# Side chains of a minibinder against Coq4

Our target was the coenzyme Q (ubiquinone) biosynthesis protein Coq4 from Cyanobacteriota.

Target sequence: MSKNNILHYTNKNTTQTLREGLEEYYAKNPFISDPKKLAPEFAKIMLAHDVSHVVYGCDTGMYDELKLLPLIWWTSSYKFRDHLRTLNDPIIGSAVSIMYNDLVKQHGKVWLYSSIFFTLPKLLPELILIWLKARKHKRFFPFLEFEPLLAHSLLKIRQEFELMPFIKPNKP

Starting minibinder: SEEEKSNEAFTEFAEKTIDSLGELAKRRGANMELISDLREVFRNIKEKQGLTPEDKIHIKLLFLFALFFIYQ

Every structure and every shift in binding here came from computation, and none from measurement.

## Around the target's F80 and R81

We began with L34K, in the binder's second helix, a mutation expected to hurt badly. The leucine had rested against the target's F80, and with lysine the binder could not be placed with confidence. Presumably a charge was a poor substitute for a hydrophobic side chain beside that ring. The starting design remained the parent sequence, the best so far and the basis for the next comparison.

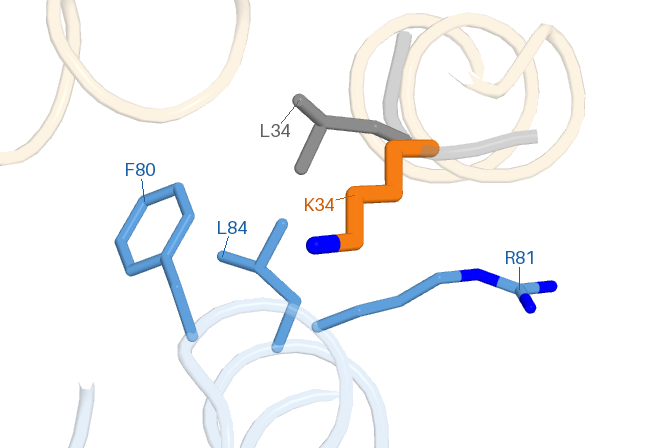
L34K laid onto the parent's pose, with the old side chain in gray, the new one in orange, and target residues F80, R81 and L84 in blue. Each close-up shows one of several predicted models, with close polar atoms joined by dashes; only those that persist from model to model count as bonds in the text.

The next candidate paired E33D in helix 2 with L62M in helix 3, and was inferior by the score. The shorter acid still touched the target's R81 but lost its salt bridge. Methionine only grazed the target's F80, L84 and L87, where leucine had packed against F80 and L87. Either loss could have mattered, and new contacts between binder E54 and target Y113 did not rescue the pair.

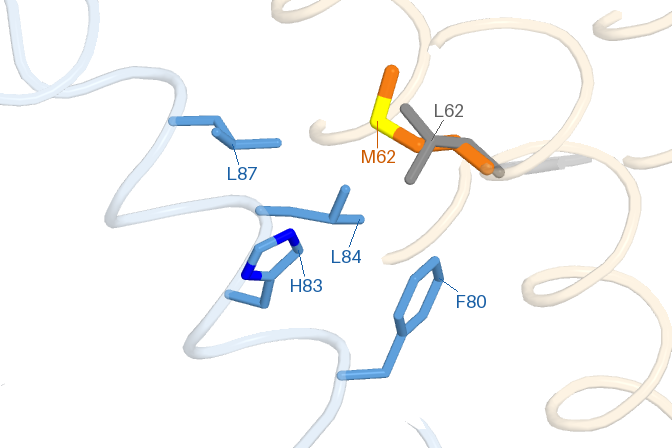
L62M beside target residues F80, H83, L84 and L87.

N31Y, in the loop before helix 2, was expected to hurt and was set aside. Asparagine had brushed the target's R81, whereas tyrosine found no lasting partner. So faint a contact offered little explanation for the decline.

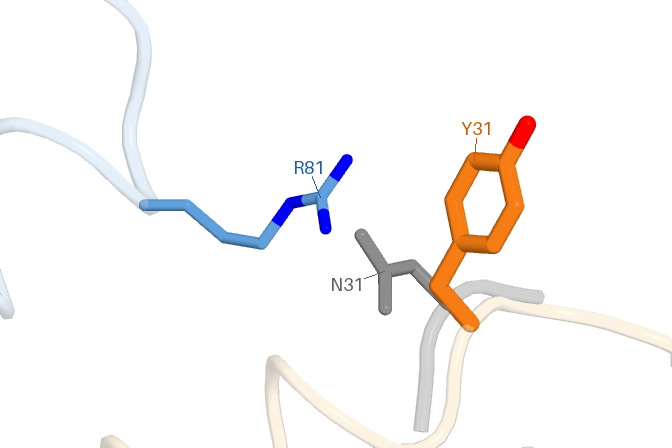
N31Y with the target's R81.

## The target's tryptophans and L87

At the binder's C-terminus, Q72R made essentially no difference to the score. Glutamine had skimmed the target's W131 and R135. Arginine also reached W73, W74, A134 and F140, but every touch was light, which may be why the extra reach earned nothing. Q72 stayed.

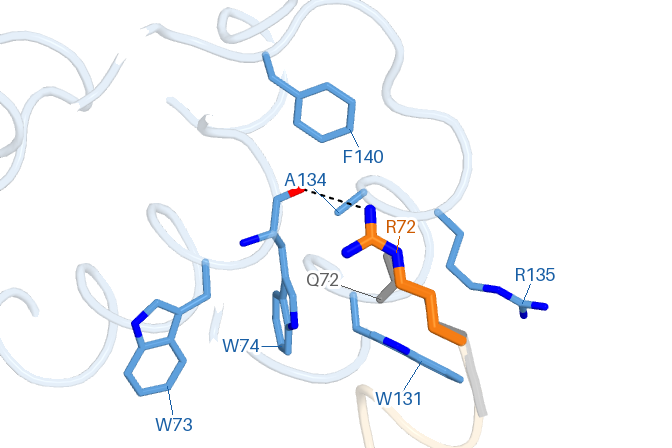
Q72R among target residues W73, W74, W131, A134, R135 and F140.

Then came F68Y in helix 3, far inferior by the score. Phenylalanine had nestled against the target's W74, I128 and W131, with a backbone hydrogen bond to W131. Adding a single hydroxyl left no reliable model of the complex, suggesting that this hydrophobic patch lacked either the room or a partner for it. The parent sequence kept F68.

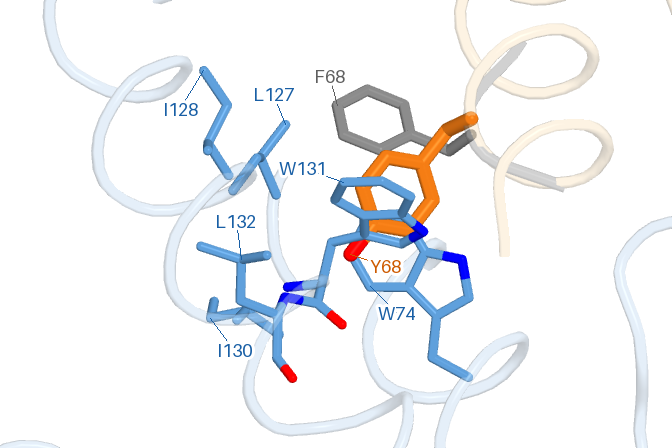
F68Y laid onto the parent's pose, near target residues including W74, I128 and W131.

H58F, earlier in the same helix, came out level with the parent sequence and was not adopted. Both rings lay against the target's L87, which apparently accepted either. Added contacts from binder L34 to target R81 and from binder L62 to target L84 brought no evident benefit.

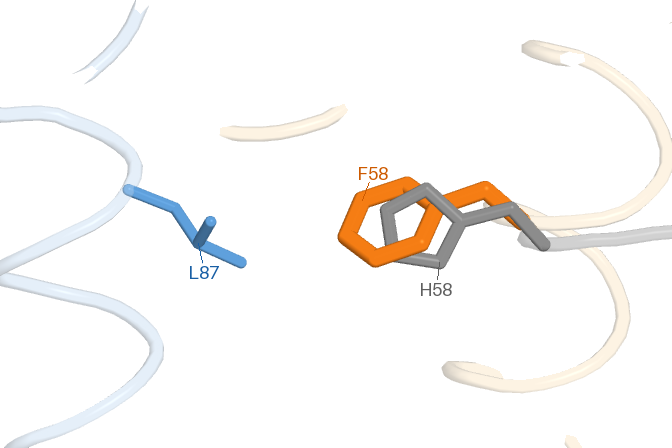
H58F next to the target's L87.

## The target's arginines, N88 and W131

Back in the loop, N31D was expected to help. Where asparagine had only brushed the target's R81, aspartate formed a salt bridge, and the binder's L34 also settled against that arginine. Aspartate and asparagine are nearly the same size, so the negative charge was the likely benefit. D31 entered the parent sequence.

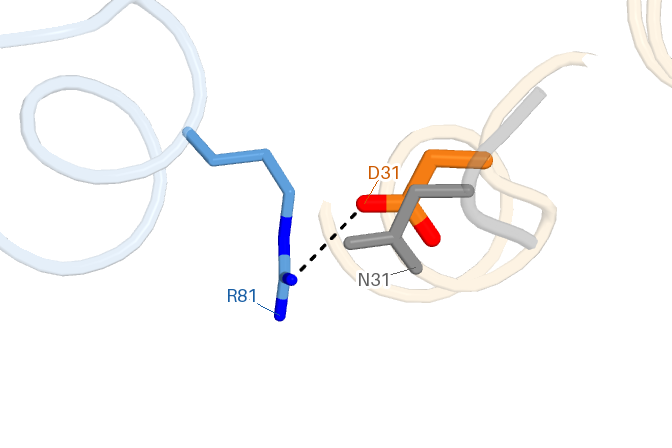
N31D with the target's R81.

A candidate combining D37R in helix 2 with F68M in helix 3 was far inferior by the score and was dropped. D37 had bridged to the target's R81 and R85, touched L84 and made a backbone hydrogen bond with N88. F68 had lain against the target's W74, L127, I128 and W131. No dependable bound arrangement remained. Repulsion between arginines and loss of the ring were both plausible causes, but we could not separate them.

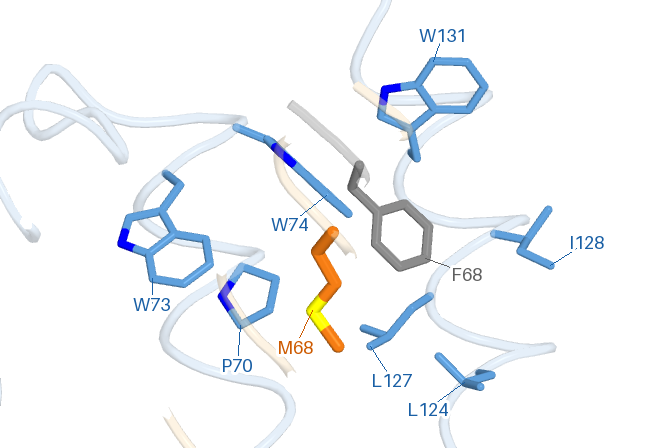
F68M among target residues including W74, L127, I128 and W131.

E40Q in helix 2 and Y71L in helix 3 together were superior by the score, and both were carried forward. Position 40 still met the target's N88, now without a charge, and position 71 still met W131, now with a smaller, aliphatic side chain. Binder K48 gained a hydrogen bond to target S94, while binder L61 lost touch with target L120. These contacts did not clearly explain the gain or credit either mutation.

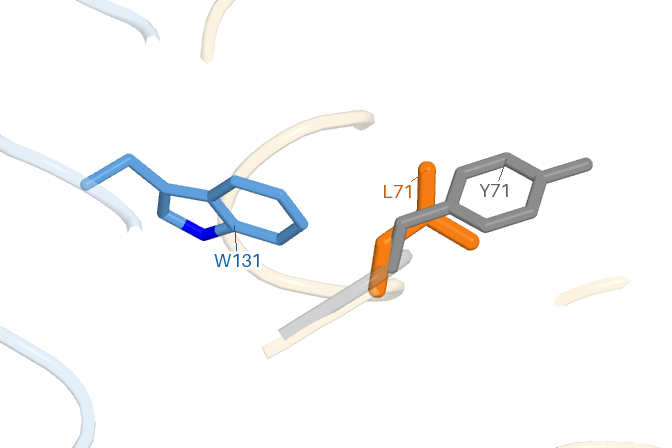
Y71L against the target's W131.

The helix 3 mutation L67F was expected to hurt, so leucine stayed. Neither side chain held a consistent contact with the target, and the interface gave us no explanation.

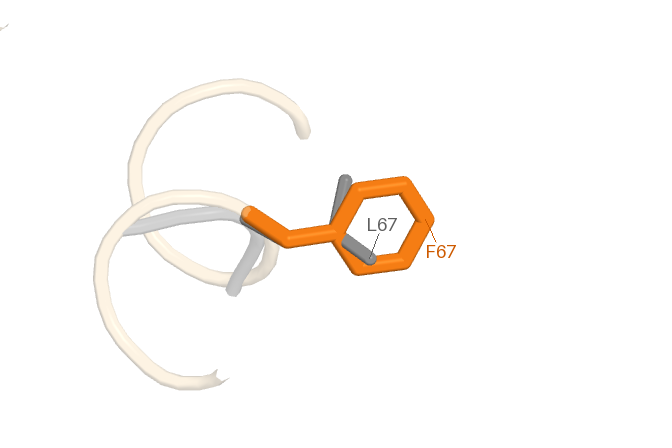
L67F, with no target residue near enough to be drawn.

With D31E, the score hardly moved. The longer acid preserved the loop's salt bridge to the target's R81, consistent with charge mattering more than length here. Binder P53 and L61 picked up target Y113 and L120 respectively, while binder L34 let go of R81. The parent sequence retained aspartate.

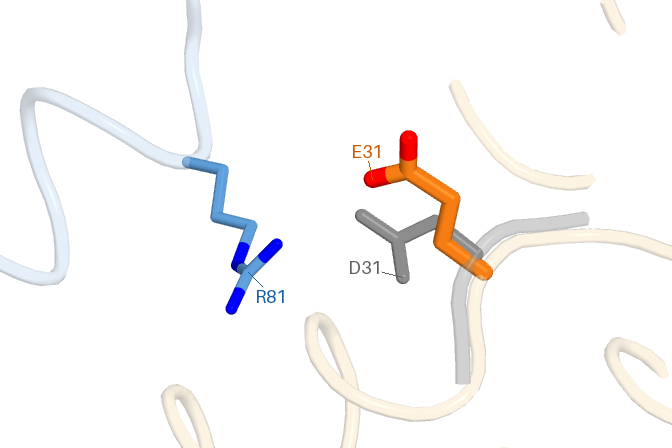
D31E with the target's R81.

Next, N44A and K48T, both in helix 2, were expected to hurt severely. N44 had been hydrogen-bonded to the target's N88, and K48 to its S94. With both side chains shortened, the binder's placement became uncertain. Losing those polar links may have been responsible, though the share of each was unknown, and neither mutation was kept.

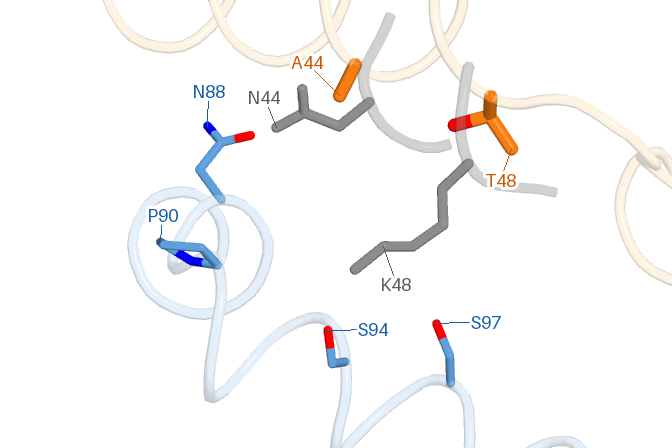
N44A and K48T laid onto the parent's pose, with target residues N88, P90, S94 and S97.

## Around the target's W74 and R81

F69E, in helix 3, was far superior by the score and joined the parent sequence. Although F69 had touched the target's W73, W74 and F80 in the starting design, by this stage it had no stable contact. Glutamate made a hydrogen bond to W74 and packed against F80. A tryptophan's ring NH can donate to a carboxylate, which may explain why an acid suited this aromatic neighborhood. Binder L61 and F65 also gained contacts with target L120 and W74 respectively, while the bond from binder K48 to target S94 disappeared.

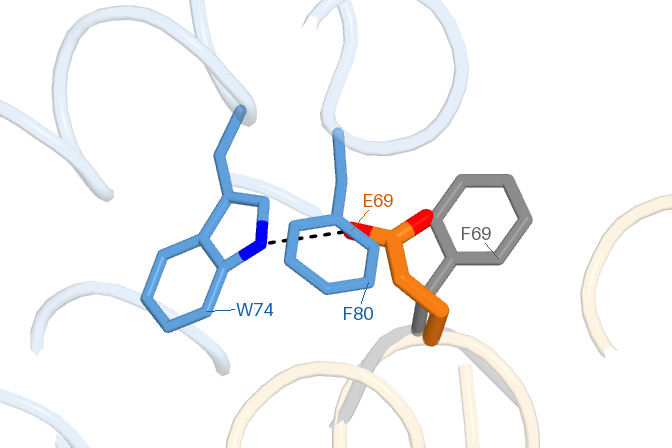
F69E beside target residues W74 and F80.

Pairing D31P in the loop with F68D in helix 3 gave a candidate far inferior by the score, and it went no further. Proline touched the target's R81 without a salt bridge, and binder E33 lost its own bridge there. D68 formed hydrogen bonds to the target's W74 and W131 and still lay against W131, but gave up the packing with W74 and I128. Binder E54 also lost target Y100 and K109. The new hydrogen bonds apparently could not offset these combined losses.

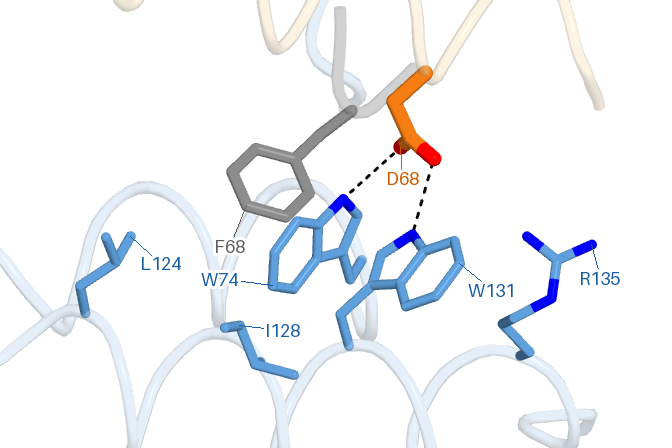
F68D among target residues W74, L124, I128, W131 and R135.

Reversing a charge in helix 2 with E33R left the score about where it was. Glutamate had bridged to the target's R81 and R85, whereas arginine lay against R81, positive beside positive. Binder D31 lost its bridge to R81 too, as did binder D37 to R85. The contacts did not explain this tolerance, which cautioned against treating each bridge as essential. E33 stayed.

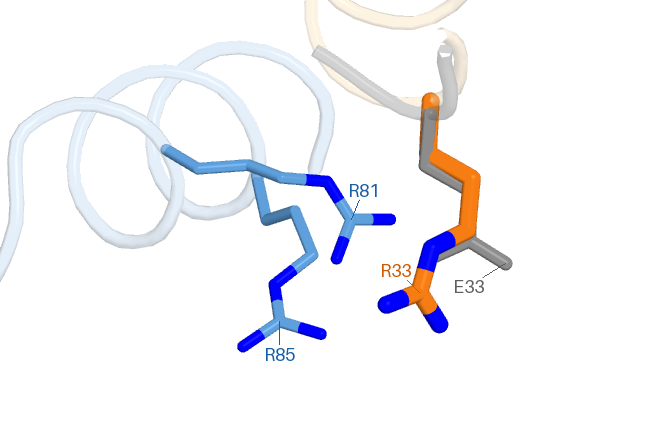
E33R with target residues R81 and R85.

## Beside the target's W131 and N88

Q72R, tried on the updated parent sequence, was neutral by the score and was not retained. In place of glutamine's glancing contacts with target W131 and R135, the terminal arginine packed against W74 and hydrogen-bonded to the backbones of W74 and A134. Binder F68 gained target L124 as binder L61 lost target L120. Perhaps bonds from a mobile chain end were worth little.

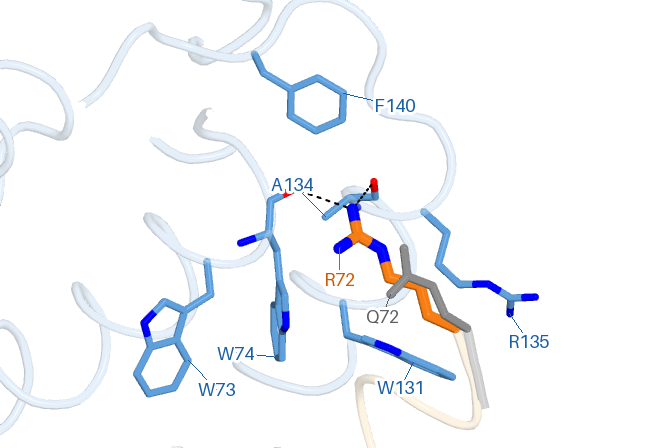
Q72R near target residues including W74, W131, A134 and R135.

In helix 3, L71V was expected neither to help nor to hurt. Valine met the target's W131 as leucine had, so a smaller hydrophobic group seemed sufficient. The parent sequence kept leucine.

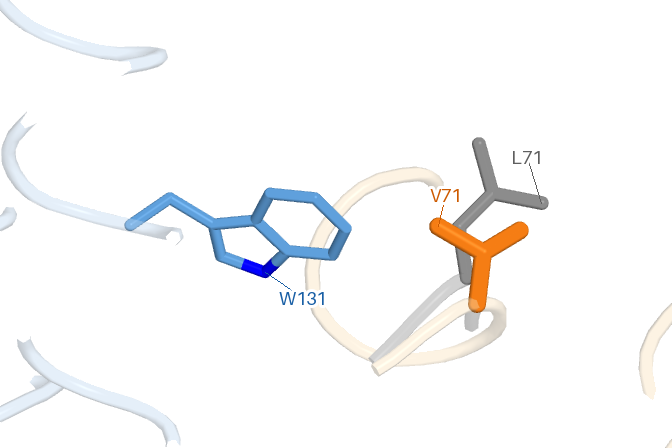
L71V against the target's W131.

Q40L, in helix 2, roughly tied with the parent sequence and did not replace it. Leucine kept glutamine's contact with the target's N88, and binder F68 added one with target L124. Position 40 apparently did not need a polar tip.

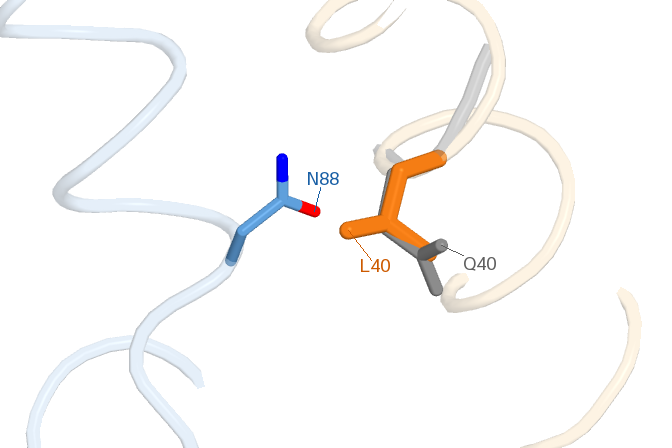
Q40L next to the target's N88.

## The interface as a whole

The best design carried N31D, E40Q, F69E and Y71L. It was far superior to the start by the score, and its interface was predicted with confidence.

Final sequence: SEEEKSNEAFTEFAEKTIDSLGELAKRRGADMELISDLRQVFRNIKEKQGLTPEDKIHIKLLFLFALFEILQ

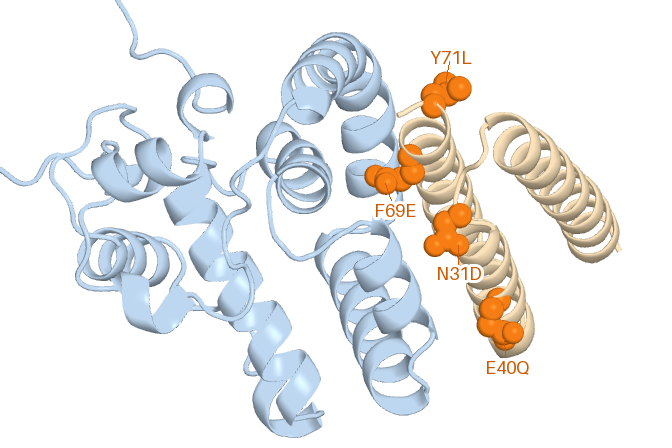
The whole final complex, with the target in pale blue, the binder in pale orange, and the side chains that differ from the start as orange spheres.

So what did Coq4 want from a binder? The predictions favored a hydrophobic face spanning two helices. Binder L34, L38, V41, L62 and A66 covered the target's F80, L84 and L87, while F65 and F68 engaged its tryptophans. Binder E54, I57 and L61 extended the interface toward target Y100, Y113 and L120, though they were never varied. The clearest preferences within that face were leucine over lysine at 34 and phenylalanine over tyrosine at 68. Every candidate that replaced F68 fared far worse, although only tyrosine was tested alone.

Around that face, the predictions favored well-placed polar groups: glutamate at 69 for the target's W74, and either acid at 31 for its R81. They also supported keeping binder D37, N44 and K48, with the caution that this evidence came from paired mutations. Positions 40, 58, 71 and 72 left some freedom, and 33 tolerated arginine. The changes to avoid, by these predictions, were a positive charge at 34, a polar group at 68, and a bulky ring at 31 or 67 that found nothing on the target to hold.